Scientist: The target is Gamma-butyrobetaine hydroxylase-like N-terminal domain-containing protein.

Target sequence: MPLEPNQLKVDTEQQRLFLMWDDGTQKDFSHAQLRASCPCGFCRAKRLRQQDVHYPDHVAISAIYSQGYGIQICFDDGHDKGIFPWAFLKELNG

Starting minibinder sequence: QSEREALREAIRILEEAIRTGRVRMVLIFERNGRVVHPVAFKSRRRAERELRRIWRRLVREYGVNKLILLNPRAFRRMLREFRRELRRLQ

Computed backbone of the complex, before any changes:
């Protein structure tokens, strides 16, 4: 798939997601940042309505699943709708 | 000790993956910076299914707190890193 990283590392204790691409690009996100940036339809709609949304301070990734063009990230607050395309992750500040 | 044995197994898996060219993904599970369960898959779908089946158990029952997913372009780099780590553990 285009823009797939060659390494993905999930650290549940430090609550980090690390990605590395073939061109040397590296990204390192907190799980809370990923939760706040979730691109699913529900989360995007909340942001577009400018709703004041508070996410848990200690949210962590509970599972990941490959979707080819990106990953589905499931969080321990029960949110499992987020599919994060690789291009989205590569452009996200981290 | 078991840390050195798991690291040697990870090295063997990566060496074989590079030699054969038939491995599509390697999963490395770690606990507190120590490799505890390296595994190779010839298909991405099988790796995904195994991850779904075992992630919560490995975290809950075995204290796994890090997962590393590697595609073949990272195998040589990770092999070099693990060989260095093994030498430090002499």
């Amino acid at each position: 798939m285009p823009l797939e990283p060659n390494q993905l590392k999930v650290d549940t204790e430090q609550q980090r997601l690390f990605l590395m691409w073939d061109d040397g690009t590296q990204k390192d996100f907190s799980h809370a940042q990923l939760r706040a940036s979730c691109p699913c339809g529900f989360c995007r709609a909340k942001r577009l309505r400018q709703q004041d949304v508070h996410y848990p301070d200690h949210v962590a990734i509970s599972a990941i699943y490959s979707q080819g063009y990106g990953i589905q990230i499931c969080f321990d607050d029960g949110h499992d709708k987020g599919i994060f395309p690789w291009a989205f992750l590569k452009e996200l500040n981290g | 000790q078991s840390e050195r044995e798991a690291l040697r197994e990870a090295i063997r898996i990566l060496e074989e993956a590079i030699r054969t060219g038939r491995v599509r993904m390697v999963l490395i599970f770690e606990r507190n910076g120590r490799v505890v369960h390296p595994v190779a898959f010839k298909s991405r779908r099988r790796a995904e299914r195994e991850l779904r089946r075992i992630w919560r158990r490995l975290v809950r029952e075995y204290g796994v707190n890090k997962l590393i997913l590697l595609n073949p372009r990272a195998f040589r780099r990770m092999l070099r890193e693990f060989r260095r780590e093994l030498r430090r553990l002499q």

All the structures and binding outcomes we discuss are computed predictions, and none comes from an assay.

For the first trial, does Arg73Tyr in the binder sacrifice binding strength?

Colleague: Yes, predicted strength drops. Arg73, in the binder's third helix, rests against target Asn6 and Asp22 and forms a salt bridge with the aspartate. The tyrosine variant has no reliable placement on the target, so its contacts can't explain the loss. The start remains the running best.

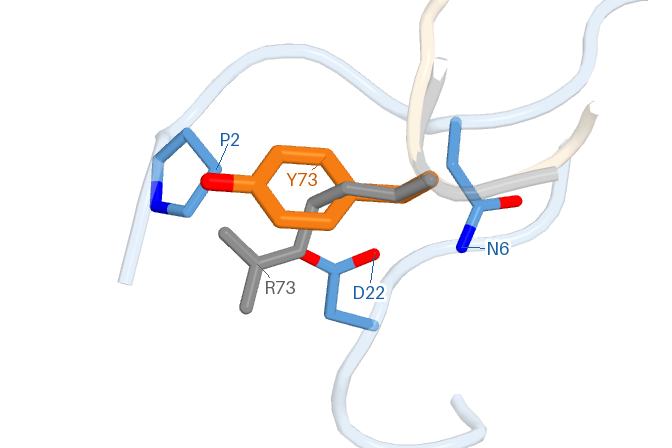
Arg73Tyr near target Pro2, Asn6 and Asp22, with the old side chain gray, the new one orange and target residues blue. These views use one predicted model apiece and draw its polar contacts as dashes; a bond that most other predictions lack is treated as absent in the text.

Scientist: I'm worried Met78Arg might wreck binding. Should I be?

Colleague: Binding is predicted to worsen, so methionine stays. Met78, in the same helix, only grazes target Gln7. The arginine variant's position on the target is uncertain, and so slight an original contact leaves the cause unclear.

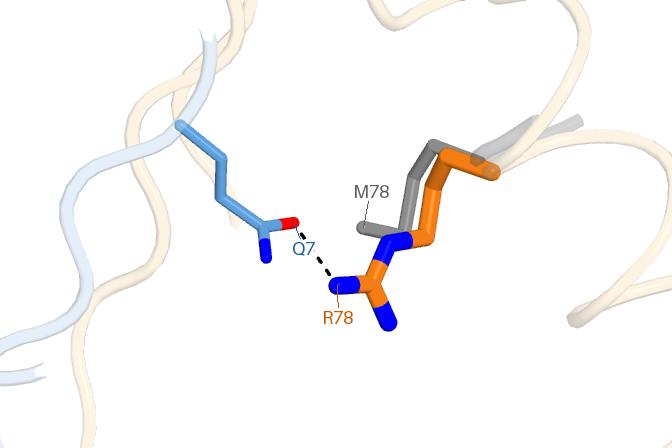
Met78Arg beside target Gln7.

Scientist: Can I order Leu70Thr without worrying about losing binding?

Colleague: No, binding is expected to drop. Leu70, on the binder's third strand, lies against target Gln7. Smaller, more polar threonine may cover that spot poorly, though this complex can't be modelled with confidence. We keep leucine.

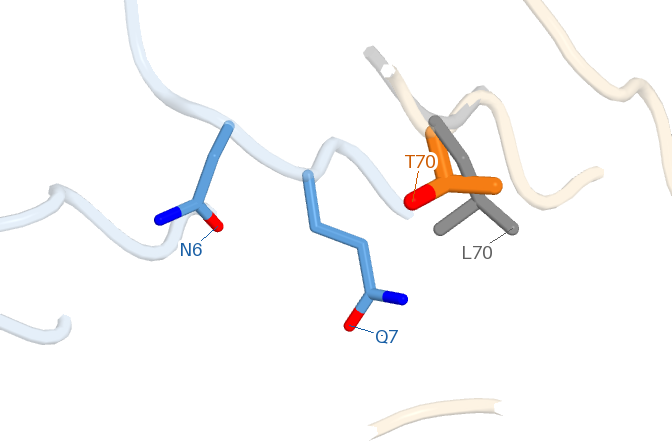
Leu70Thr with target Asn6 and Gln7.

Scientist: Does Lys66Gln + Leu69Ile sacrifice binding strength?

Colleague: No, predicted strength improves greatly, and this becomes the running best. Binder Lys66 puts a positive charge beside target Lys9. Neutral glutamine still touches Lys9, and adds packing and a hydrogen bond with target Asp11. Ile69 keeps the backbone hydrogen bond to target Leu8 but loses leucine's packing against target Leu8 and Ile64.

Elsewhere, binder Glu30 gains a salt bridge to target Lys9, and binder Arg52 a hydrogen bond to target Tyr65. Binder Leu51 leaves target Ile64, and binder Asn65 loses its hydrogen bond to target Glu13. Relief of charge repulsion is a plausible explanation, but neither substitution is tested alone.

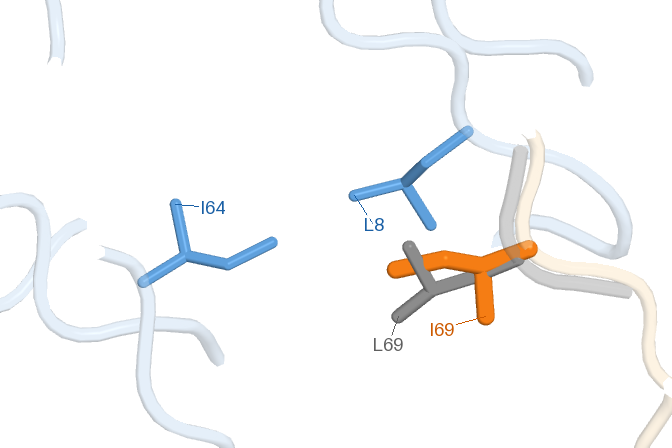
Leu69Ile with target Leu8 and Ile64.

Scientist: Should I worry that Asn32Glu + Leu70Asn might wreck binding?

Colleague: Yes, binding is predicted to worsen sharply, so both are dropped. Binder loop position 32 only brushes target Glu13 either way, while Asn70 loses leucine's hold on target Gln7. The binder shifts, gaining contacts with target Ala63 and Asp22 but breaking the backbone hydrogen bonds between its Asn65 and target Thr12. This fits a need for leucine at 70, though Glu32 may contribute.

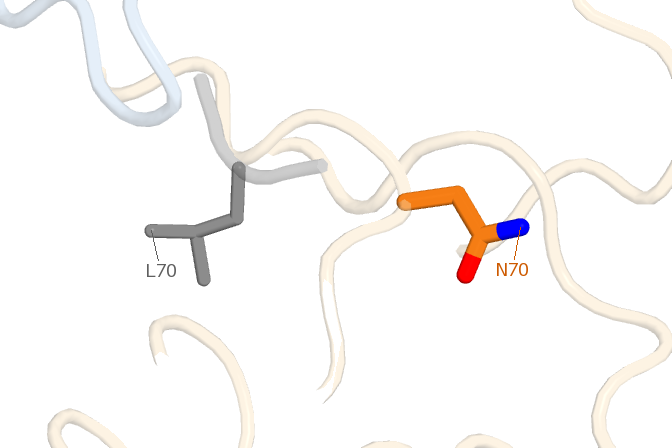
Leu70Asn, with the old binder laid onto the new pose and no target residue close enough to draw.

Scientist: Can I order Asn71Phe without losing binding?

Colleague: Yes, predicted binding holds steady. Both residues, in the loop after the binder's third strand, touch target Asn6 and pair with its backbone. Phenylalanine gives up a hydrogen bond to the backbone of target Pro5 and gains packing against target Leu8, apparently an even trade. The running best keeps Asn71.

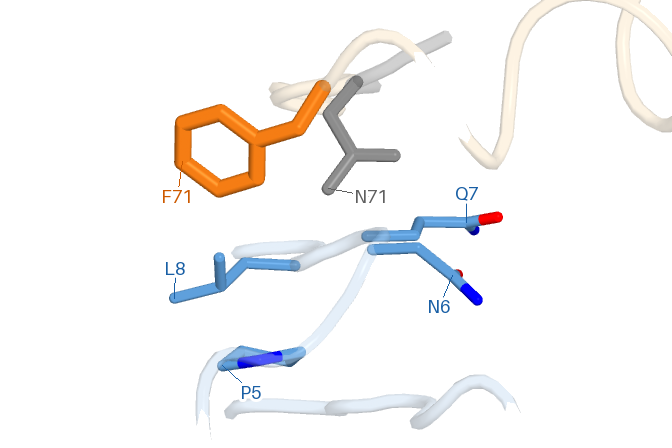
Asn71Phe with target Pro5, Asn6, Gln7 and Leu8.

Scientist: Does Asn65Thr + Arg73Tyr cost binding strength?

Colleague: Yes, computed strength falls, and neither is kept. Thr65 preserves asparagine's backbone hydrogen bonds with target Thr12 and its packing against target Glu13. In the running best, Arg73 bonds to the backbone of target Glu4 and forms a salt bridge with target Asp22. Tyrosine only leans on target Asn6 and Asp22. Binder Arg52 also loses its hydrogen bond to target Tyr65. Tyr73 is the likelier cause, given its earlier showing alone.

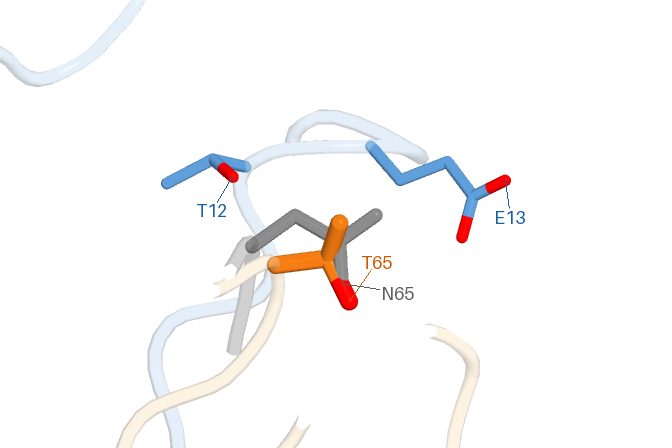
Asn65Thr with target Thr12 and Glu13.

Scientist: I'm worried Arg52Glu + Asn71Glu might ruin binding. Should I be?

Colleague: Yes, the prediction is far worse, so the running best stands. In the binder's second helix, Glu52 still hydrogen-bonds to target Tyr65 but lacks arginine's packing against it. Glu71 retains the contacts with target Asn6, loses the bond to target Pro5 and brings a negative charge near target Glu4. Lost packing and repulsion could both matter.

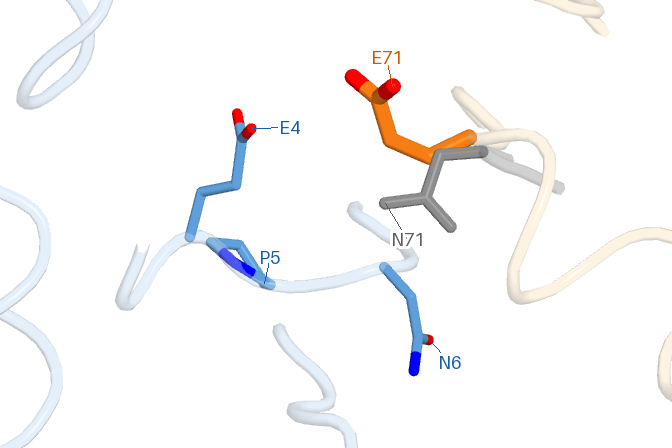
Asn71Glu with target Glu4, Pro5 and Asn6.

Scientist: Can I order Arg52Asn without worrying about losing binding?

Colleague: Yes, binding is expected to improve, and this becomes the running best. Arginine packs against target Tyr65 and hydrogen-bonds to it. Asparagine keeps the packing, also touches target Ala63, and bonds to the backbone of target Ile64 instead. Binder Trp55 gains packing against target Ser62 and Ala63. The shorter side chain may let the helix sit more snugly on this target strand.

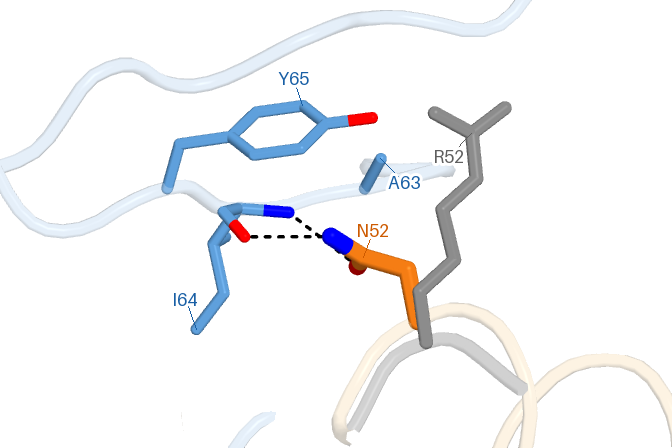
Arg52Asn with target Ala63, Ile64 and Tyr65.

Scientist: Does Glu48Trp + Asn52Leu sacrifice strength?

Colleague: No, predicted strength is preserved, though with no gain neither is carried forward. Trp48 trades glutamate's hydrogen bond to target Ser66 for broader packing across target Ile64, Tyr65 and Ser66. Leu52 still covers target Ala63 and Tyr65, but its side chain can't hydrogen-bond to the backbone. Binder Ile69 gains contact with target Leu8, while binder Trp55 loses target Ser62 and Ala63. Added nonpolar contact may offset the losses.

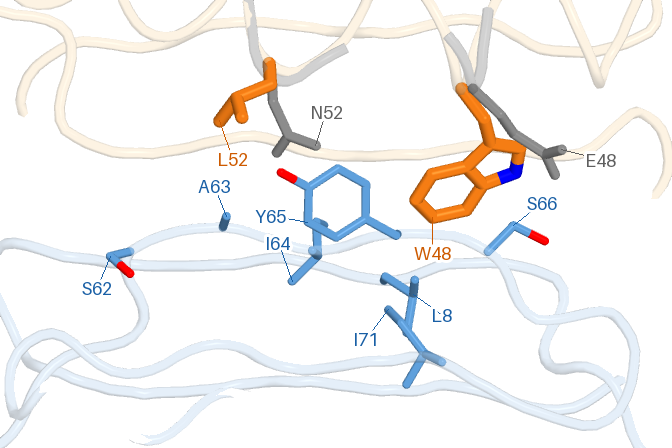
Glu48Trp + Asn52Leu with target residues including Ala63, Ile64, Tyr65 and Ser66.

Scientist: Should I be nervous about Arg73Phe wrecking binding?

Colleague: No, it seems to leave predicted binding alone, and Arg73 stays. Phenylalanine still rests on target Asp22, without the salt bridge or the bond to target Glu4, so those polar links appear dispensable here. The contacts don't explain why the similar tyrosine fares worse in earlier designs.

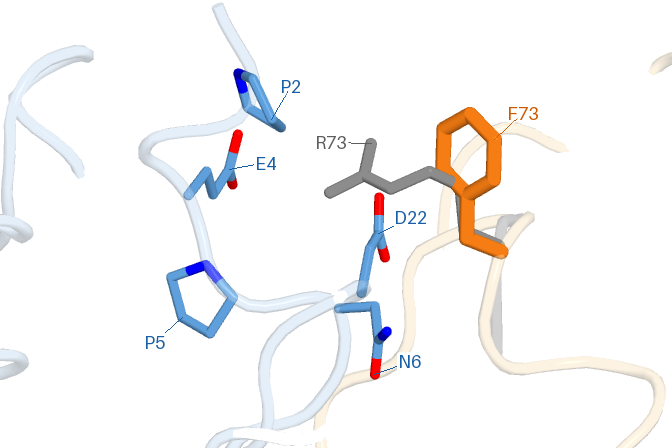
Arg73Phe with target Pro2, Glu4, Pro5, Asn6 and Asp22.

Scientist: Can I order Met78Ile and expect to keep binding?

Colleague: Yes, modelled binding holds steady. Isoleucine, like methionine, hardly reaches target Gln7, so the interface changes little. The running best retains Met78.

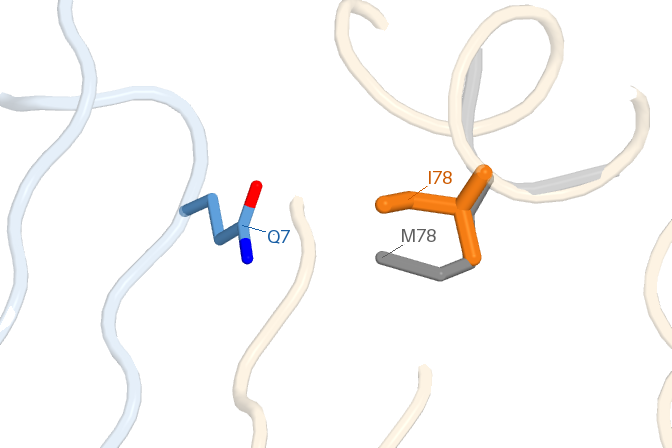
Met78Ile beside target Gln7.

Scientist: Does Asn52Glu + Arg77Glu sacrifice binding strength?

Colleague: Yes, a great deal of predicted strength goes, and both are discarded. Glu52 touches and hydrogen-bonds to target Tyr65 but loses target Ala63 and Ile64. Arg77, in the third helix, hydrogen-bonds to target Asn6 and Gln7 and lies against target Met20, whereas the shorter glutamate makes no lasting contact. Binder Glu30 also loses its salt bridge, and binder Trp55 part of its packing. With both helices affected, the blame can't be divided.

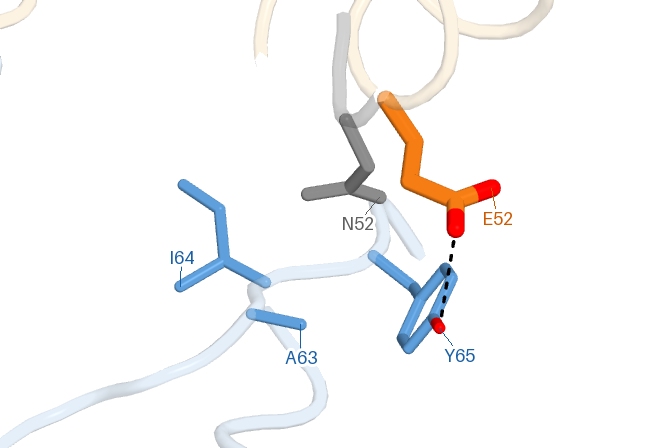
Asn52Glu with target Ala63, Ile64 and Tyr65.

Scientist: I'm worried Glu48Asn + Arg73Lys might wreck binding. Should I be?

Colleague: No, predicted binding is about the same, so the running best stands. Asn48 replaces glutamate's contacts at target Ser66 with a bond to that residue's backbone and packing against target Tyr65. Lys73 keeps the salt bridge to target Asp22 but drops the bond to target Glu4.

Binder Arg24 now pairs with that glutamate, and binder Arg44 meets target Ser66 and Gly68. These gains may balance the contacts that binder Glu30, Asn52 and Arg77 lose with target Lys9, Tyr65 and Met20, respectively.

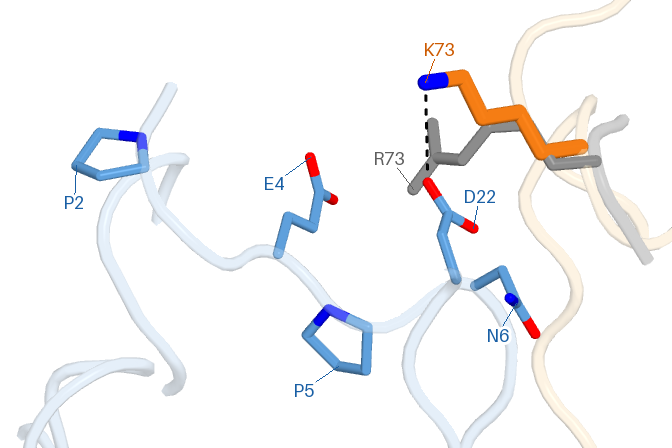
Arg73Lys with target Pro2, Glu4, Pro5, Asn6 and Asp22.

Scientist: Can I order Glu30Asp + Met78Val without risking binding?

Colleague: No, binding is expected to drop steeply, so neither is adopted. Glu30, on the binder's first strand, forms a salt bridge with target Lys9. Aspartate, one carbon shorter, apparently can't reach. Val78, like methionine, only skims target Gln7. Binder Arg44, Asn65 and Gln66 lose contacts with target Glu4, Glu13 and Lys9, respectively, although binder Arg24 picks up Glu4 and binder Ile69 meets target Leu8. The weaker hold on Lys9 may matter, but so may valine's poor fit to helices.

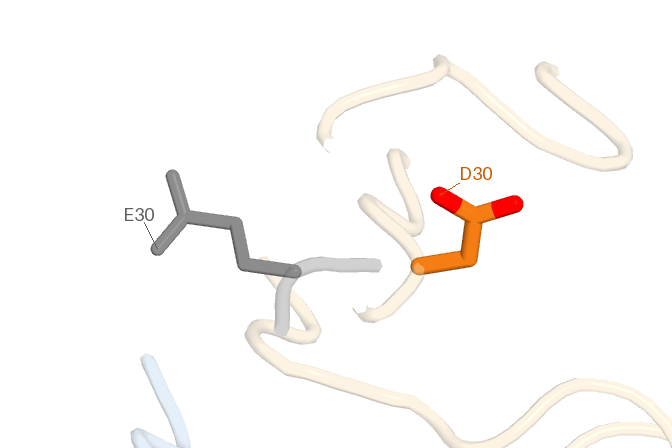
Glu30Asp, with the old binder laid onto the new pose and no target residue near enough to show.

Scientist: Does Ile69Ser + Arg73Lys give up binding strength?

Colleague: No, computed strength is preserved, and the running best is unchanged. Ser69 keeps the backbone hydrogen bond to target Leu8, suggesting that the main chain does the work there. Lys73 retains only the salt bridge to target Asp22 from arginine's contacts. Binder Ile68 also slips off target Gln7, at no evident net cost.

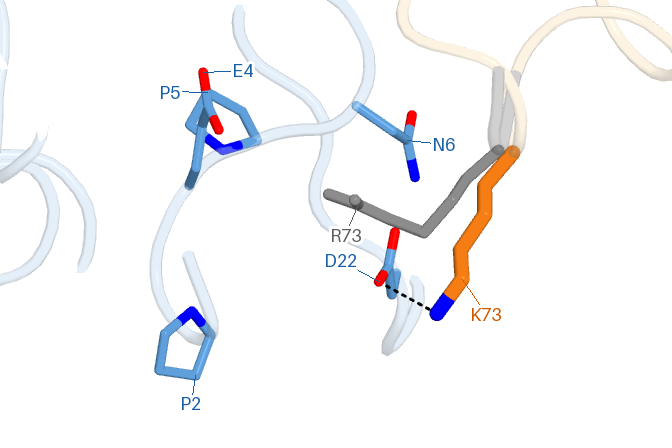
Arg73Lys near target residues including Glu4, Asn6 and Asp22.

Scientist: Should I worry that Arg73Ser + Ala74Tyr might wreck binding?

Colleague: Yes, binding is predicted to worsen greatly, and neither is kept. Ser73 has just a hydrogen bond to target Asp22 in place of arginine's contacts. Ala74 sits against target Asn6, and tyrosine extends that packing to target Gln7 and Met20, with a hydrogen bond to Gln7. However, binder Arg77 loses its bonds to target Asn6 and Gln7, and binder Glu30 its salt bridge. The ring may crowd Arg77, though this trial doesn't isolate it.

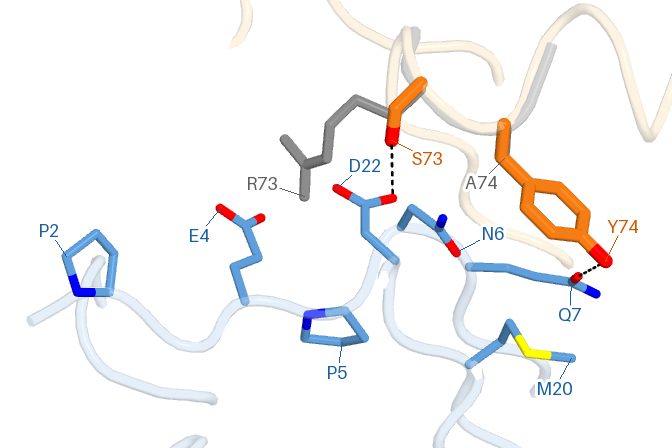
Arg73Ser + Ala74Tyr with target residues including Asn6, Gln7, Met20 and Asp22.

Scientist: Can I order Arg44Lys without worrying about losing binding?

Colleague: Yes, binding is predicted to hold steady. Either residue, in the binder's second helix, forms a salt bridge with target Glu4, so either positive side chain seems to serve. Arg44 stays.

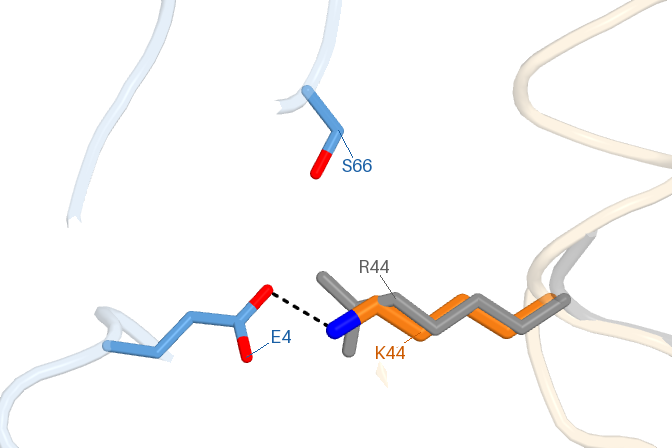
Arg44Lys with target Glu4 and Ser66.

Scientist: Which design ranks best overall?

Colleague: The one carrying Arg52Asn + Lys66Gln + Leu69Ile. It is predicted to bind far better than the start, and its interface is modelled with confidence.

Final sequence: QSEREALREAIRILEEAIRTGRVRMVLIFERNGRVVHPVAFKSRRRAERELNRIWRRLVREYGVNQLIILNPRAFRRMLREFRRELRRLQ

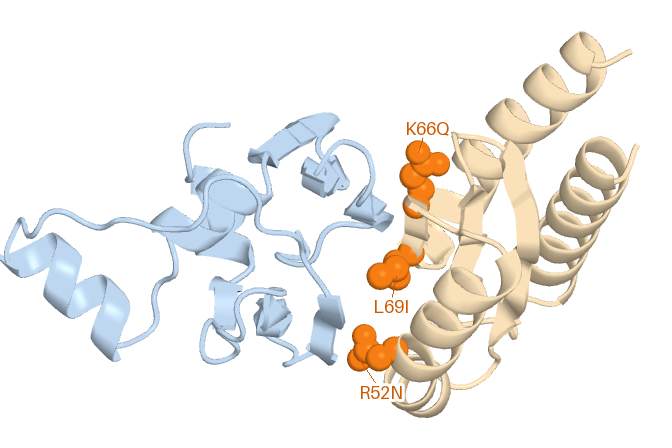
The whole final complex, with the target pale blue, the binder pale orange and side chains that differ from the start as orange spheres.

Scientist: What does this target want from a binder?

Colleague: The predictions favor a binder strand and adjoining loop, positions 65 to 71, pairing backbone to backbone with target Asn6, Leu8, Val10 and Thr12. Around target Lys9 they favor neutral Gln66 and long, acidic Glu30 on the binder, though both are judged only from paired substitutions. Binder position 70 does better with leucine against target Gln7 than with a small polar residue, while 69 seems permissive.

In the binder's helices, they favor a compact, uncharged residue at 52 against target Ala63 and Tyr65, with Trp55 packed nearby. Small Ala74 and long Arg77 appear to suit the surface around target Asn6, Gln7 and Met20. Binder positions 44, 48, 71, 73 and 78 each accept some change.

They disfavor Thr70, Tyr73 and Arg78 in the binder individually. On the evidence of pairs, they also argue against Asp30, Asn70, Tyr74, and glutamate at 52, 71 or 77.